# Binding the strands and helix of ribosomal protein bS6

How does a small protein cover a hydrophobic surface that has charges mixed into it? This was the problem posed by small ribosomal subunit protein bS6 from Chloroflexota, whose site placed isoleucine, leucine and methionine beside glutamate, lysine and arginine. Burying nonpolar groups is generally favorable, while burying a charge is costly unless it finds a partner.

The target sequence was: MKRYELMWIIGGLLDDQAAEESLSNVTKSISLPKKSKITKAEIWAKRKLSYIINNFEEGTYFLADIEAEPESIIQLENILKENVSVIRHLITIKEKFKPYKVSTK

The starting minibinder, 75 residues long, was: GSSKKMRLKYEDGKAFVYVDGKKYDLSDVNYPSSYILKYLIENFSSSQIEVFREAHLKVFLEGPSALEDAELIAQ

Here is the predicted structure of the unmutated complex.
Amino acid sequence: MKRYELMWIIGGLLDDQAAEESLSNVTKSISLPKKSKITKAEIWAKRKLSYIINNFEEGTYFLADIEAEPESIIQLENILKENVSVIRHLITIKEKFKPYKVSTK
Amino acid sequence: GSSKKMRLKYEDGKAFVYVDGKKYDLSDVNYPSSYILKYLIENFSSSQIEVFREAHLKVFLEGPSALEDAELIAQ
Repeated sequence: MKRYELMWIIGGLLDDQAAEESLSNVTKSISLPKKSKITKAEIWAKRKLSYIINNFEEGTYFLADIEAEPESIIQLENILKENVSVIRHLITIKEKFKPYKVSTK
Repeated sequence: GSSKKMRLKYEDGKAFVYVDGKKYDLSDVNYPSSYILKYLIENFSSSQIEVFREAHLKVFLEGPSALEDAELIAQ
């Protein structure tokens, strides 16, 4: 297994309860027995999008750490693409380097 | 010899990745992130992978105009 970082955006500003429910539903959908495991997941931000995506001007951002078999990554990507609520996603390799920091400006 | 390369370019209001002569829009719902990630891991150093990762994350978080043009050439 390798370590990956996953981010995704749900259209709109979800309240805290809706965001927690969405986080739970998405993380369950991408937790594949013996293939992928979510090691950490969080609601990362709720804010105006820096650009318009699918006619949304606002979004709820999520961040997760995943341990997964490299061969399963395309399956995870397809699950995210098929989720109608997810307007963007990004999967990257997570190596031993400094955690990224988001620019606030 | 012939080296693998990957180019990042902001043009026409969009952020693009060029791989093997093919052009991919980073904001496309059909962007093949698993293929691009595999290509990156197989052909480039850890420091080059970090350049791509940071650029891609900036675009994902801040939008296409945040892309700084770059070229990665495998050794």

None of these binders was made or tested, and all structures and binding effects were predicted. Each trial mutated the best design so far and was judged against it.

## The second helix and its surroundings

In trial 1, predicted affinity after Glu50Val stood below that of the starting design. Glu50, in the binder's second helix, had rested against target Phe97, and the variant could not be placed reliably. Valine, short and branched near the backbone, may have lacked reach or suited the helix poorly.

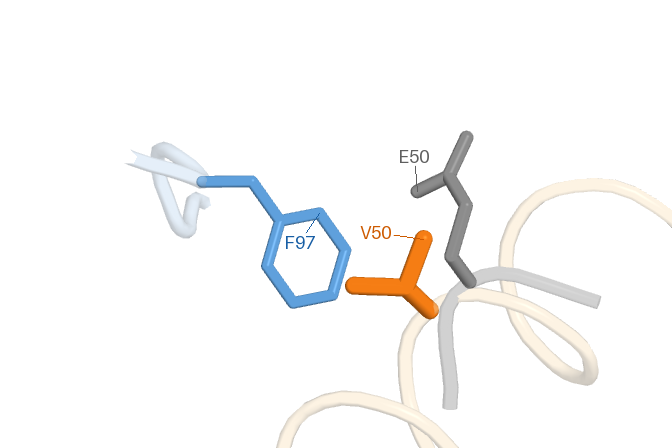
Glu50Val is shown beside target Phe97, with the old side chain gray, the new one orange and target residues blue. Only one of the repeated predictions is pictured each time, with dashes for its possible hydrogen bonds; the text counts only contacts that most of the models share.

In trial 2, the Tyr31Glu/Ser34Lys variant showed reduced predicted binding. Binder Ser34, in the first helix, had touched target Ile73 and hydrogen-bonded to target Glu77, which the binder's loop residue Tyr31 only grazed. No dependable complex emerged. Lysine may have crowded the site, or the new glutamate repelled Glu77.

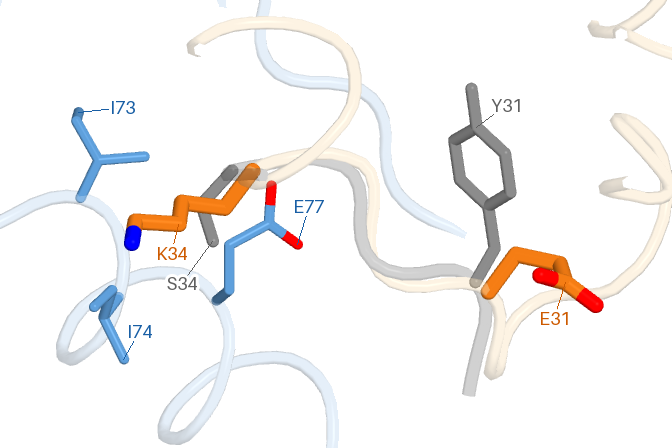
Tyr31Glu/Ser34Lys is shown with target Ile73, Ile74 and Glu77.

The Ile49Lys/Arg53Asn/Glu62Thr/Pro64Met variant of trial 3, modelled with the target, seemed a weaker binder. Its placement was uncertain. Binder Arg53 had formed a salt bridge with target Glu5, whereas the other three residues had made only glancing contact. Neutral asparagine could not supply that bridge, a plausible cause that this trial did not isolate.

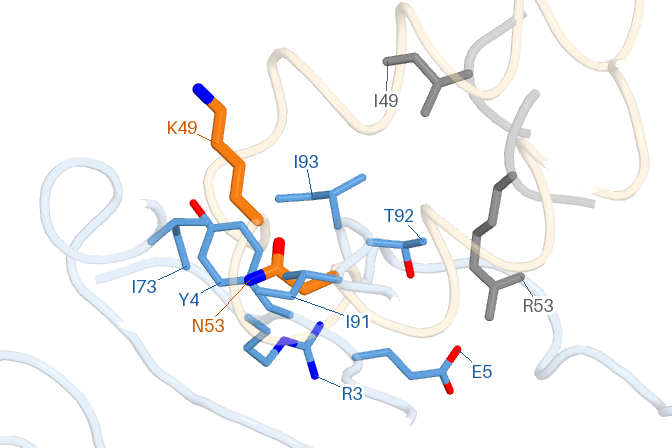
Ile49Lys/Arg53Asn is overlaid on the earlier pose, with target Arg3, Tyr4, Glu5, Ile73, Ile91, Thr92 and Ile93.

In trial 4, Ser34Val/Arg53Thr/Leu61Tyr was predicted to weaken binding. It removed the hydroxyl bonded to target Glu77 and the charge paired with target Glu5, and enlarged a side chain seated against target Met7, Trp44 and Tyr61. Any of these could have mattered, and the new contacts remained unresolved.

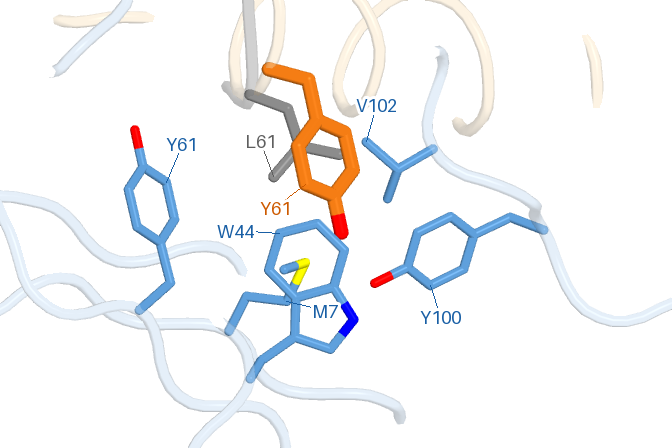
Leu61Tyr is overlaid on the earlier pose, with target Met7, Trp44, Tyr61, Tyr100 and Val102.

In trial 5, computed affinity after Glu50Lys stood about level with that of the starting design. Lysine still lay against target Phe97, although binder Leu37 lost contact with target Tyr4. Since either charge was tolerated and valine fared worse, a long, helix-friendly side chain probably mattered more here than its charge.

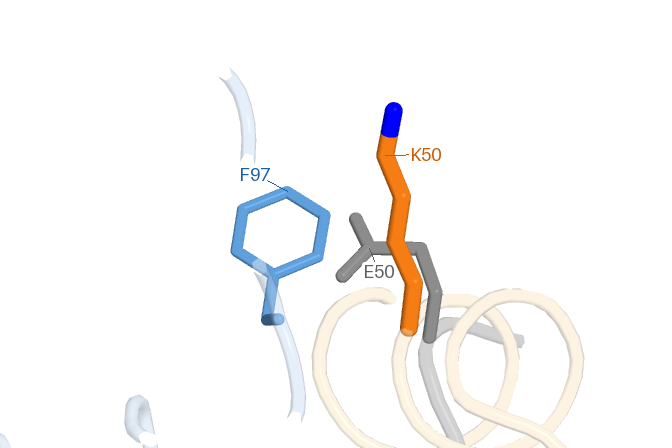
Glu50Lys is shown beside target Phe97.

## The hydrophobic patch and its polar flanks

In trial 6, the Phe60Glu variant showed reduced binding in the prediction. Binder Phe60, late in the second helix, had nestled among target Met7, Ile9, Arg88, His89 and Leu90. The variant had no trustworthy placement. Glutamate presumably gave up the ring's packing and brought a charge onto a largely nonpolar patch.

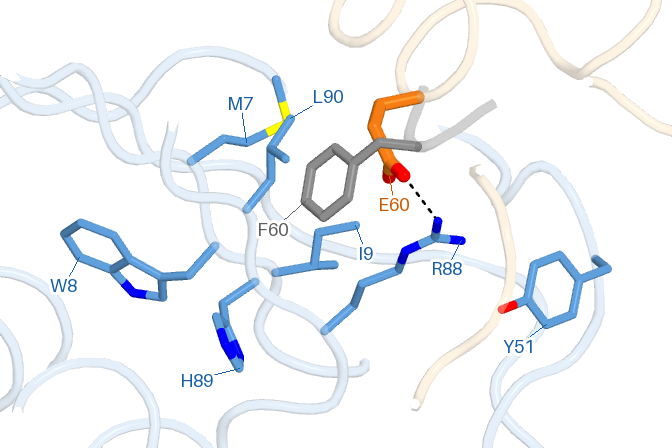
Phe60Glu is shown with target Met7, Trp8, Ile9, Tyr51, Arg88, His89 and Leu90.

The Ser33Lys/Ser34Leu/Leu37His/Phe60Trp variant of trial 7 appeared, as modelled, to bind more weakly. Both binder serines had hydrogen-bonded to target Glu77, and binder Leu37 had covered target Tyr4, Ile91, Thr92 and Ile93. Without a reliable complex, the lost hydroxyls, the more polar histidine and the bulkier tryptophan were all possible causes.

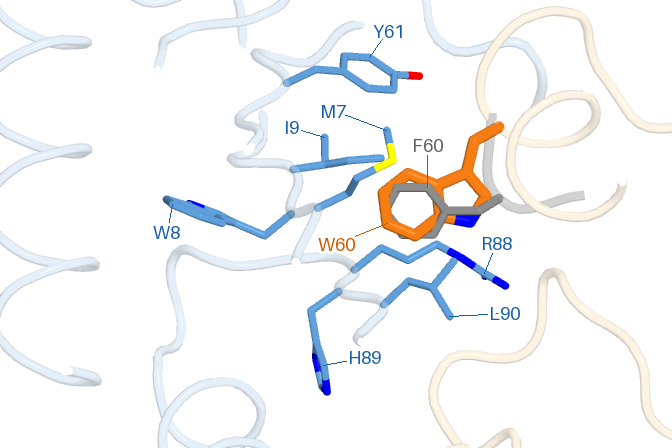
Phe60Trp is shown with target Met7, Trp8, Ile9, Tyr61, Arg88, His89 and Leu90.

In trial 8, Ser33Asn/Glu62Ala/Pro64Tyr weakened predicted binding. Binder Ser33 had held target Glu77 through both backbone and side chain, while binder Glu62 and Pro64 had only brushed the target around Tyr51. The new arrangement was unclear, but asparagine may have been unable to reproduce serine's compact hydrogen-bond geometry.

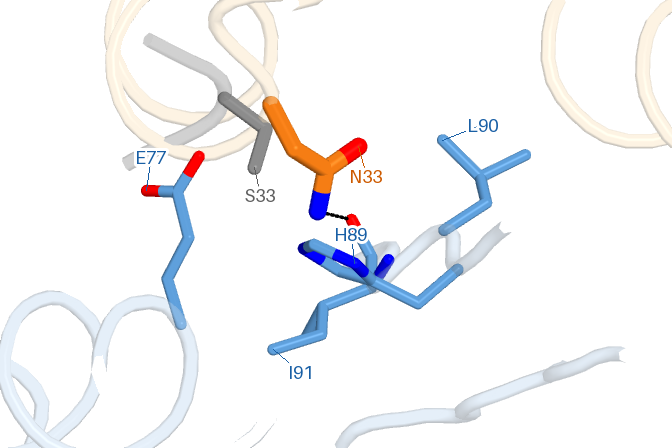
Ser33Asn is shown with target Glu77, His89, Leu90 and Ile91.

In trial 9, expected affinity after Leu26Ala/Glu50Trp/Phe60Ala/Leu61Val fell below that of the starting design. Binder Phe60 and Leu61 had together covered target Met7, Ile9, Trp44 and Leu90, among others. Shrinking both probably left this surface poorly filled, though no convincing complex was obtained and the other mutations may have contributed.

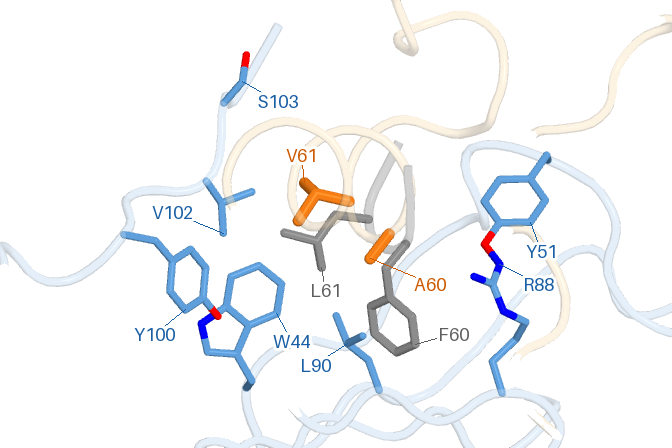
Phe60Ala/Leu61Val is overlaid on the earlier pose, with target Trp44, Tyr51, Arg88, Leu90, Tyr100, Val102 and Ser103.

In trial 10, the His56Arg/Glu62Asp variant showed essentially unchanged predicted binding. Arginine leaned on target Leu90 as histidine had, and the shortened acid skimmed target Arg47 and Ser50 instead of Ser50 and Tyr51. These second-helix contacts changed little, and the starting design was kept.

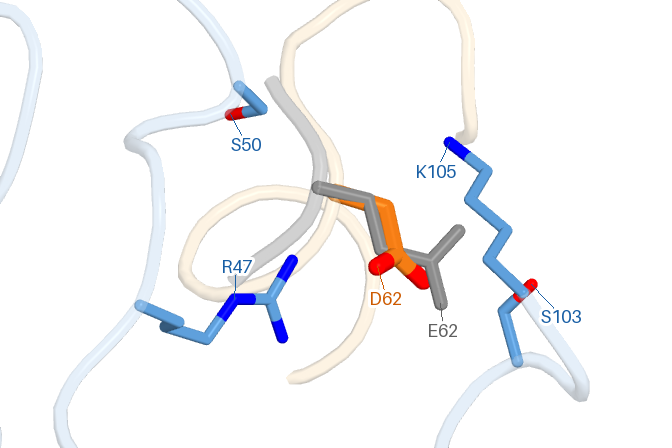
Glu62Asp is shown with target Arg47, Ser50, Ser103 and Lys105.

## The first helix, its entry loop and its neighbors

The Pro32Thr variant of trial 11, modelled in the complex, seemed a stronger binder and became the best design so far. Proline, in the loop just before the first helix, had scarcely reached target Glu77, whereas threonine settled against target Ile74. Its methyl group offered a plausible partner for isoleucine, and removing proline's ring may have let the loop adjust.

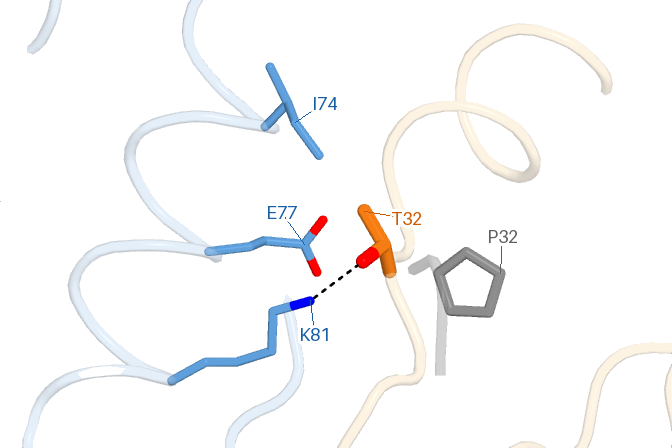
Pro32Thr is shown with target Ile74, Glu77 and Lys81.

In trial 12, Asn30Asp/Tyr31Phe/Ile41Asn was predicted to weaken binding greatly. The two loop residues had made only marginal contacts, but binder Ile41, in the first helix, had pressed against target Lys2 and Ile93. Polar asparagine was probably a poor partner for Ile93, although the variant could not be positioned well enough to check.

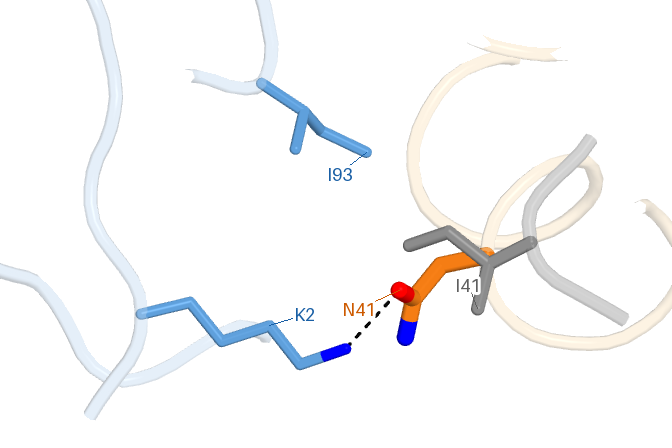
Ile41Asn is shown with target Lys2 and Ile93.

In trial 13, predicted affinity after His56Gln stood below that of the best design so far. Glutamine kept the contact with target Leu90, and the backbone of binder Val59 gained a hydrogen bond to target Arg88. However, binder Leu37 parted from target Tyr4 and Ile91, and binder Ile41 from target Lys2. Looser packing along the first helix may have outweighed the new bond.

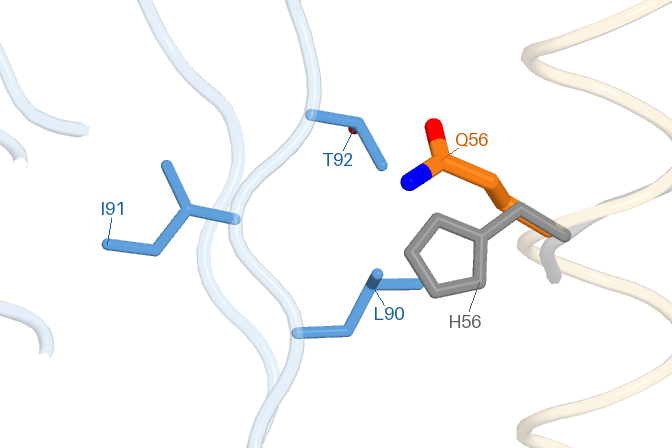
His56Gln is shown with target Leu90, Ile91 and Thr92.

In trial 14, Ile41Leu strengthened computed binding and was carried forward. Leucine stayed against target Ile93 but no longer met target Lys2, so the contacts alone did not explain the gain. Leucine generally suits a helix better than isoleucine, and may have helped in that way while keeping the position hydrophobic.

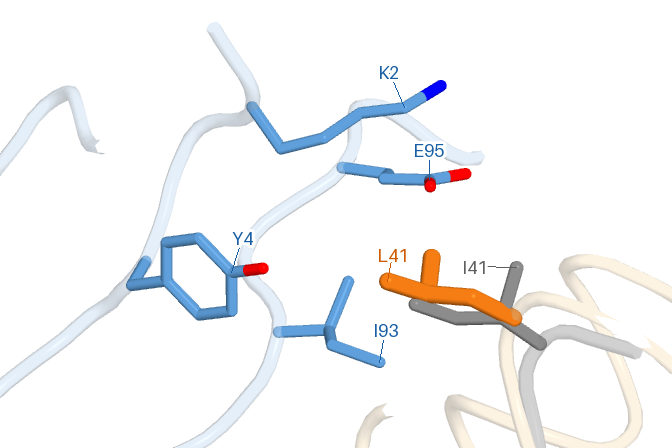
Ile41Leu is shown with target Lys2, Tyr4, Ile93 and Glu95.

In trial 15, the Tyr31His/Leu40Phe variant showed sharply reduced predicted binding. Binder Tyr31 had only grazed target Glu77 and His89, and binder Leu40 had just reached target Ile93. Such light contacts did not account for so large a loss, and the variant's binding geometry was undetermined. The binder's own packing may have suffered.

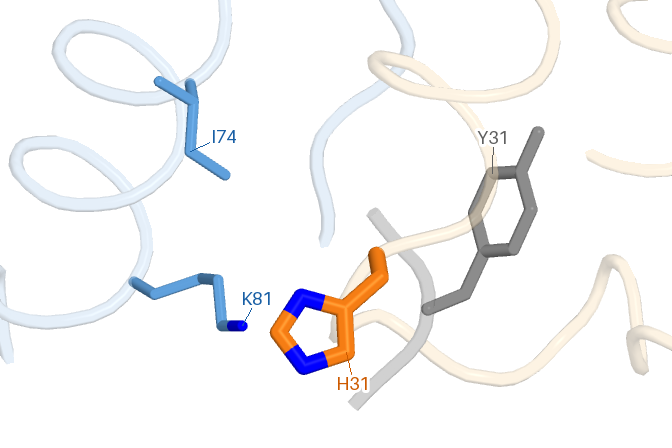
Tyr31His is overlaid on the earlier pose, with target Ile74 and Lys81.

## The periphery and both contact helices

The Ser45Thr/Ala55Arg variant of trial 16 appeared, as modelled, to bind more strongly, and both mutations were kept. Neither position, one in a loop and one in the second helix, touched the target consistently before or after. Elsewhere, binder Thr32 exchanged packing against target Lys81 for a hydrogen bond with it, suggesting an indirect effect.

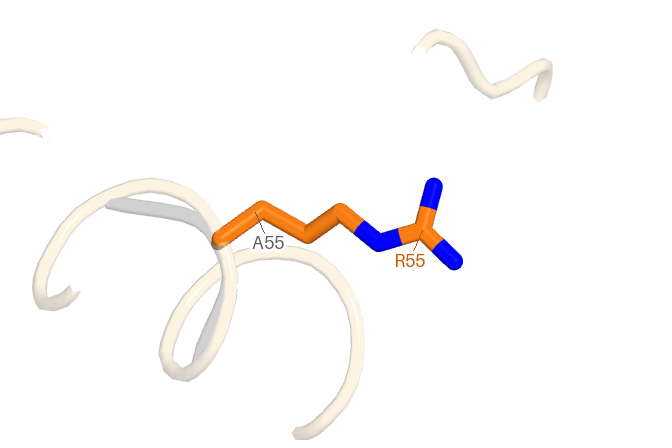
Ala55Arg is shown with no target residue close enough to draw.

In trial 17, Leu37Tyr/Leu41Tyr/Phe60Tyr/Glu62His greatly weakened predicted binding. Both binder leucines had rested on target Ile93, and binder Phe60 had filled the patch around target Met7, Ile9 and Leu90. No credible complex was found. Three tyrosines probably added too much bulk and polarity to these nonpolar contacts, though no single mutation could be blamed.

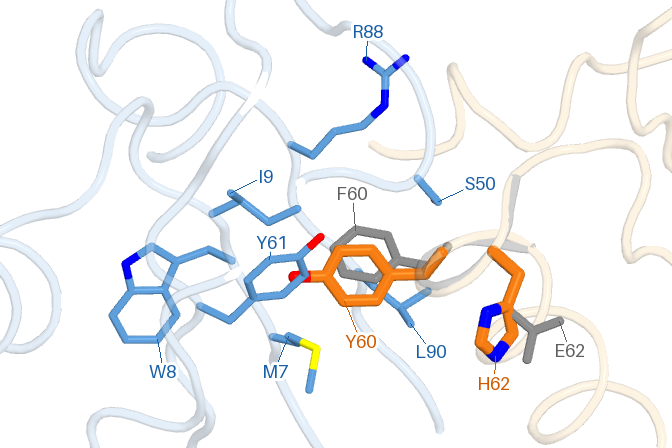
Phe60Tyr/Glu62His is overlaid on the earlier pose, with target Met7, Trp8, Ile9, Ser50, Tyr61, Arg88 and Leu90.

In trial 18, computed affinity after Ser2Pro/Met6Ile/Val29Pro rose above that of the best design so far, and all three were retained. Binder positions 2 and 6 had no lasting target contact, and loop position 29 lost its contact with target Arg88. Binder Thr32 now lay against target Glu77 and Lys81, giving up its hydrogen bond to the latter, while binder Ser33 gained one to the backbone of target Ile91. Proline at position 29 may have stiffened the loop in a useful shape.

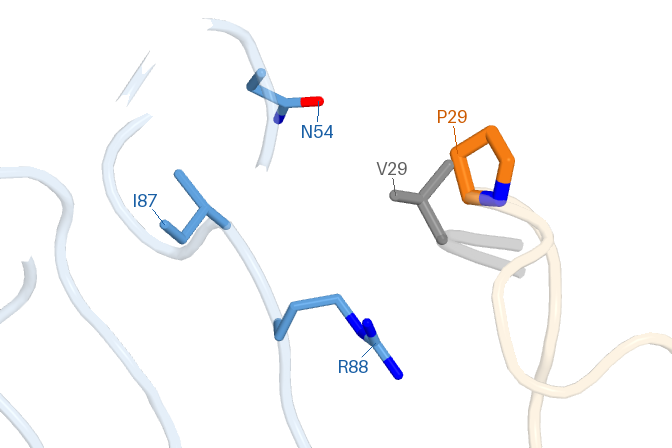
Val29Pro is shown with target Asn54, Ile87 and Arg88.

In trial 19, the Ser34Ala/Ser47Glu/His56Gln/Glu62Asp variant showed improved predicted binding and was adopted. Binder Ser34 had by then bonded to target Glu77 only through its backbone, and alanine preserved both that bond and the packing against target Ile73 and Ile74. Binder Gln56 kept target Leu90, added target Thr92 and hydrogen-bonded to the backbone of target Ile91. Binder Glu47 made no persistent contact, and Asp62 remained marginal.

Elsewhere, binder Thr32 returned to hydrogen bonding with target Lys81, and binder Phe60 reached target Tyr61, while binder Ser33 and Ser46 lost their bonds to target Ile91 and Glu95, respectively. Because His56Gln alone had fared worse in trial 13, either its effect depended on its surroundings or the accompanying mutations compensated for it.

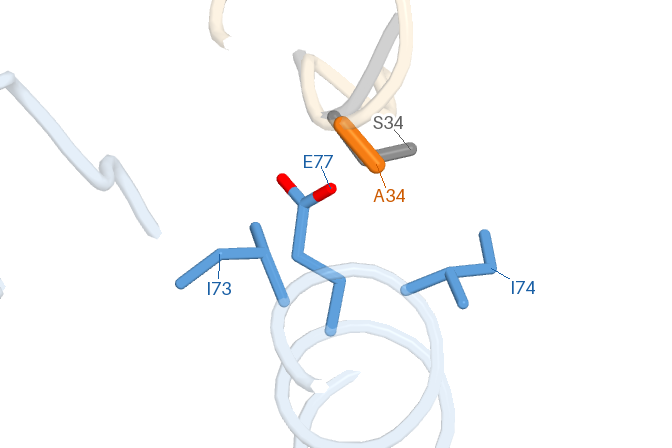
Ser34Ala is shown with target Ile73, Ile74 and Glu77.

## The interface as a whole

The design from trial 19 was the best overall, with a confidently modelled interface and far better predicted binding than the start.

Its sequence was: GPSKKIRLKYEDGKAFVYVDGKKYDLSDPNYTSAYILKYLLENFTSEQIEVFRERQLKVFLDGPSALEDAELIAQ

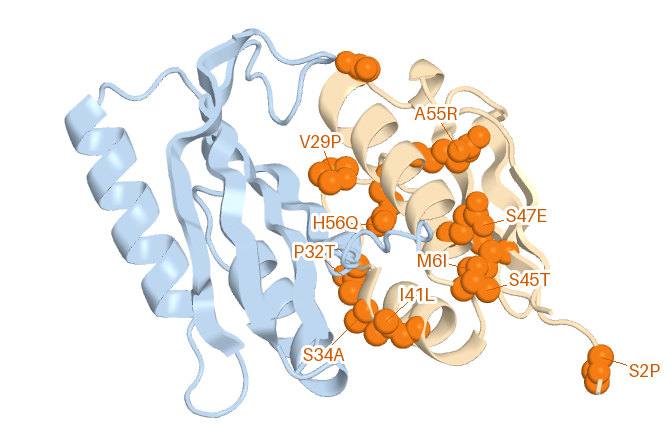
The final complex is shown with the target pale blue, the binder pale orange and side chains that differ from the start as orange spheres.

The predictions favored nonpolar side chains over the target's strands: leucines at binder positions 37 and 41 against target Ile93, leucine at 57 against target Leu90, phenylalanine at 60 over target Met7 and Ile9, and leucine at 61 against target Trp44 and Tyr61. Beside the target's helix, they favored small residues, with binder Thr32 meeting target Ile74 and Lys81, and binder Ser33 and the backbone of Ala34 bonding to target Glu77. Binder Arg53 supplied a countercharge for target Glu5. Binder position 50 accepted a long side chain of either charge, and position 56 accepted histidine, arginine or, in the final setting, glutamine.

The predictions disfavored glutamate at binder position 60 and valine at 50. They also went against variants that shrank the hydrophobic anchors, made them bulkier or more polar, enlarged binder residues 33 or 34, or replaced binder Tyr31 or Arg53, although those warnings came from combined mutations and were less certain for any one position.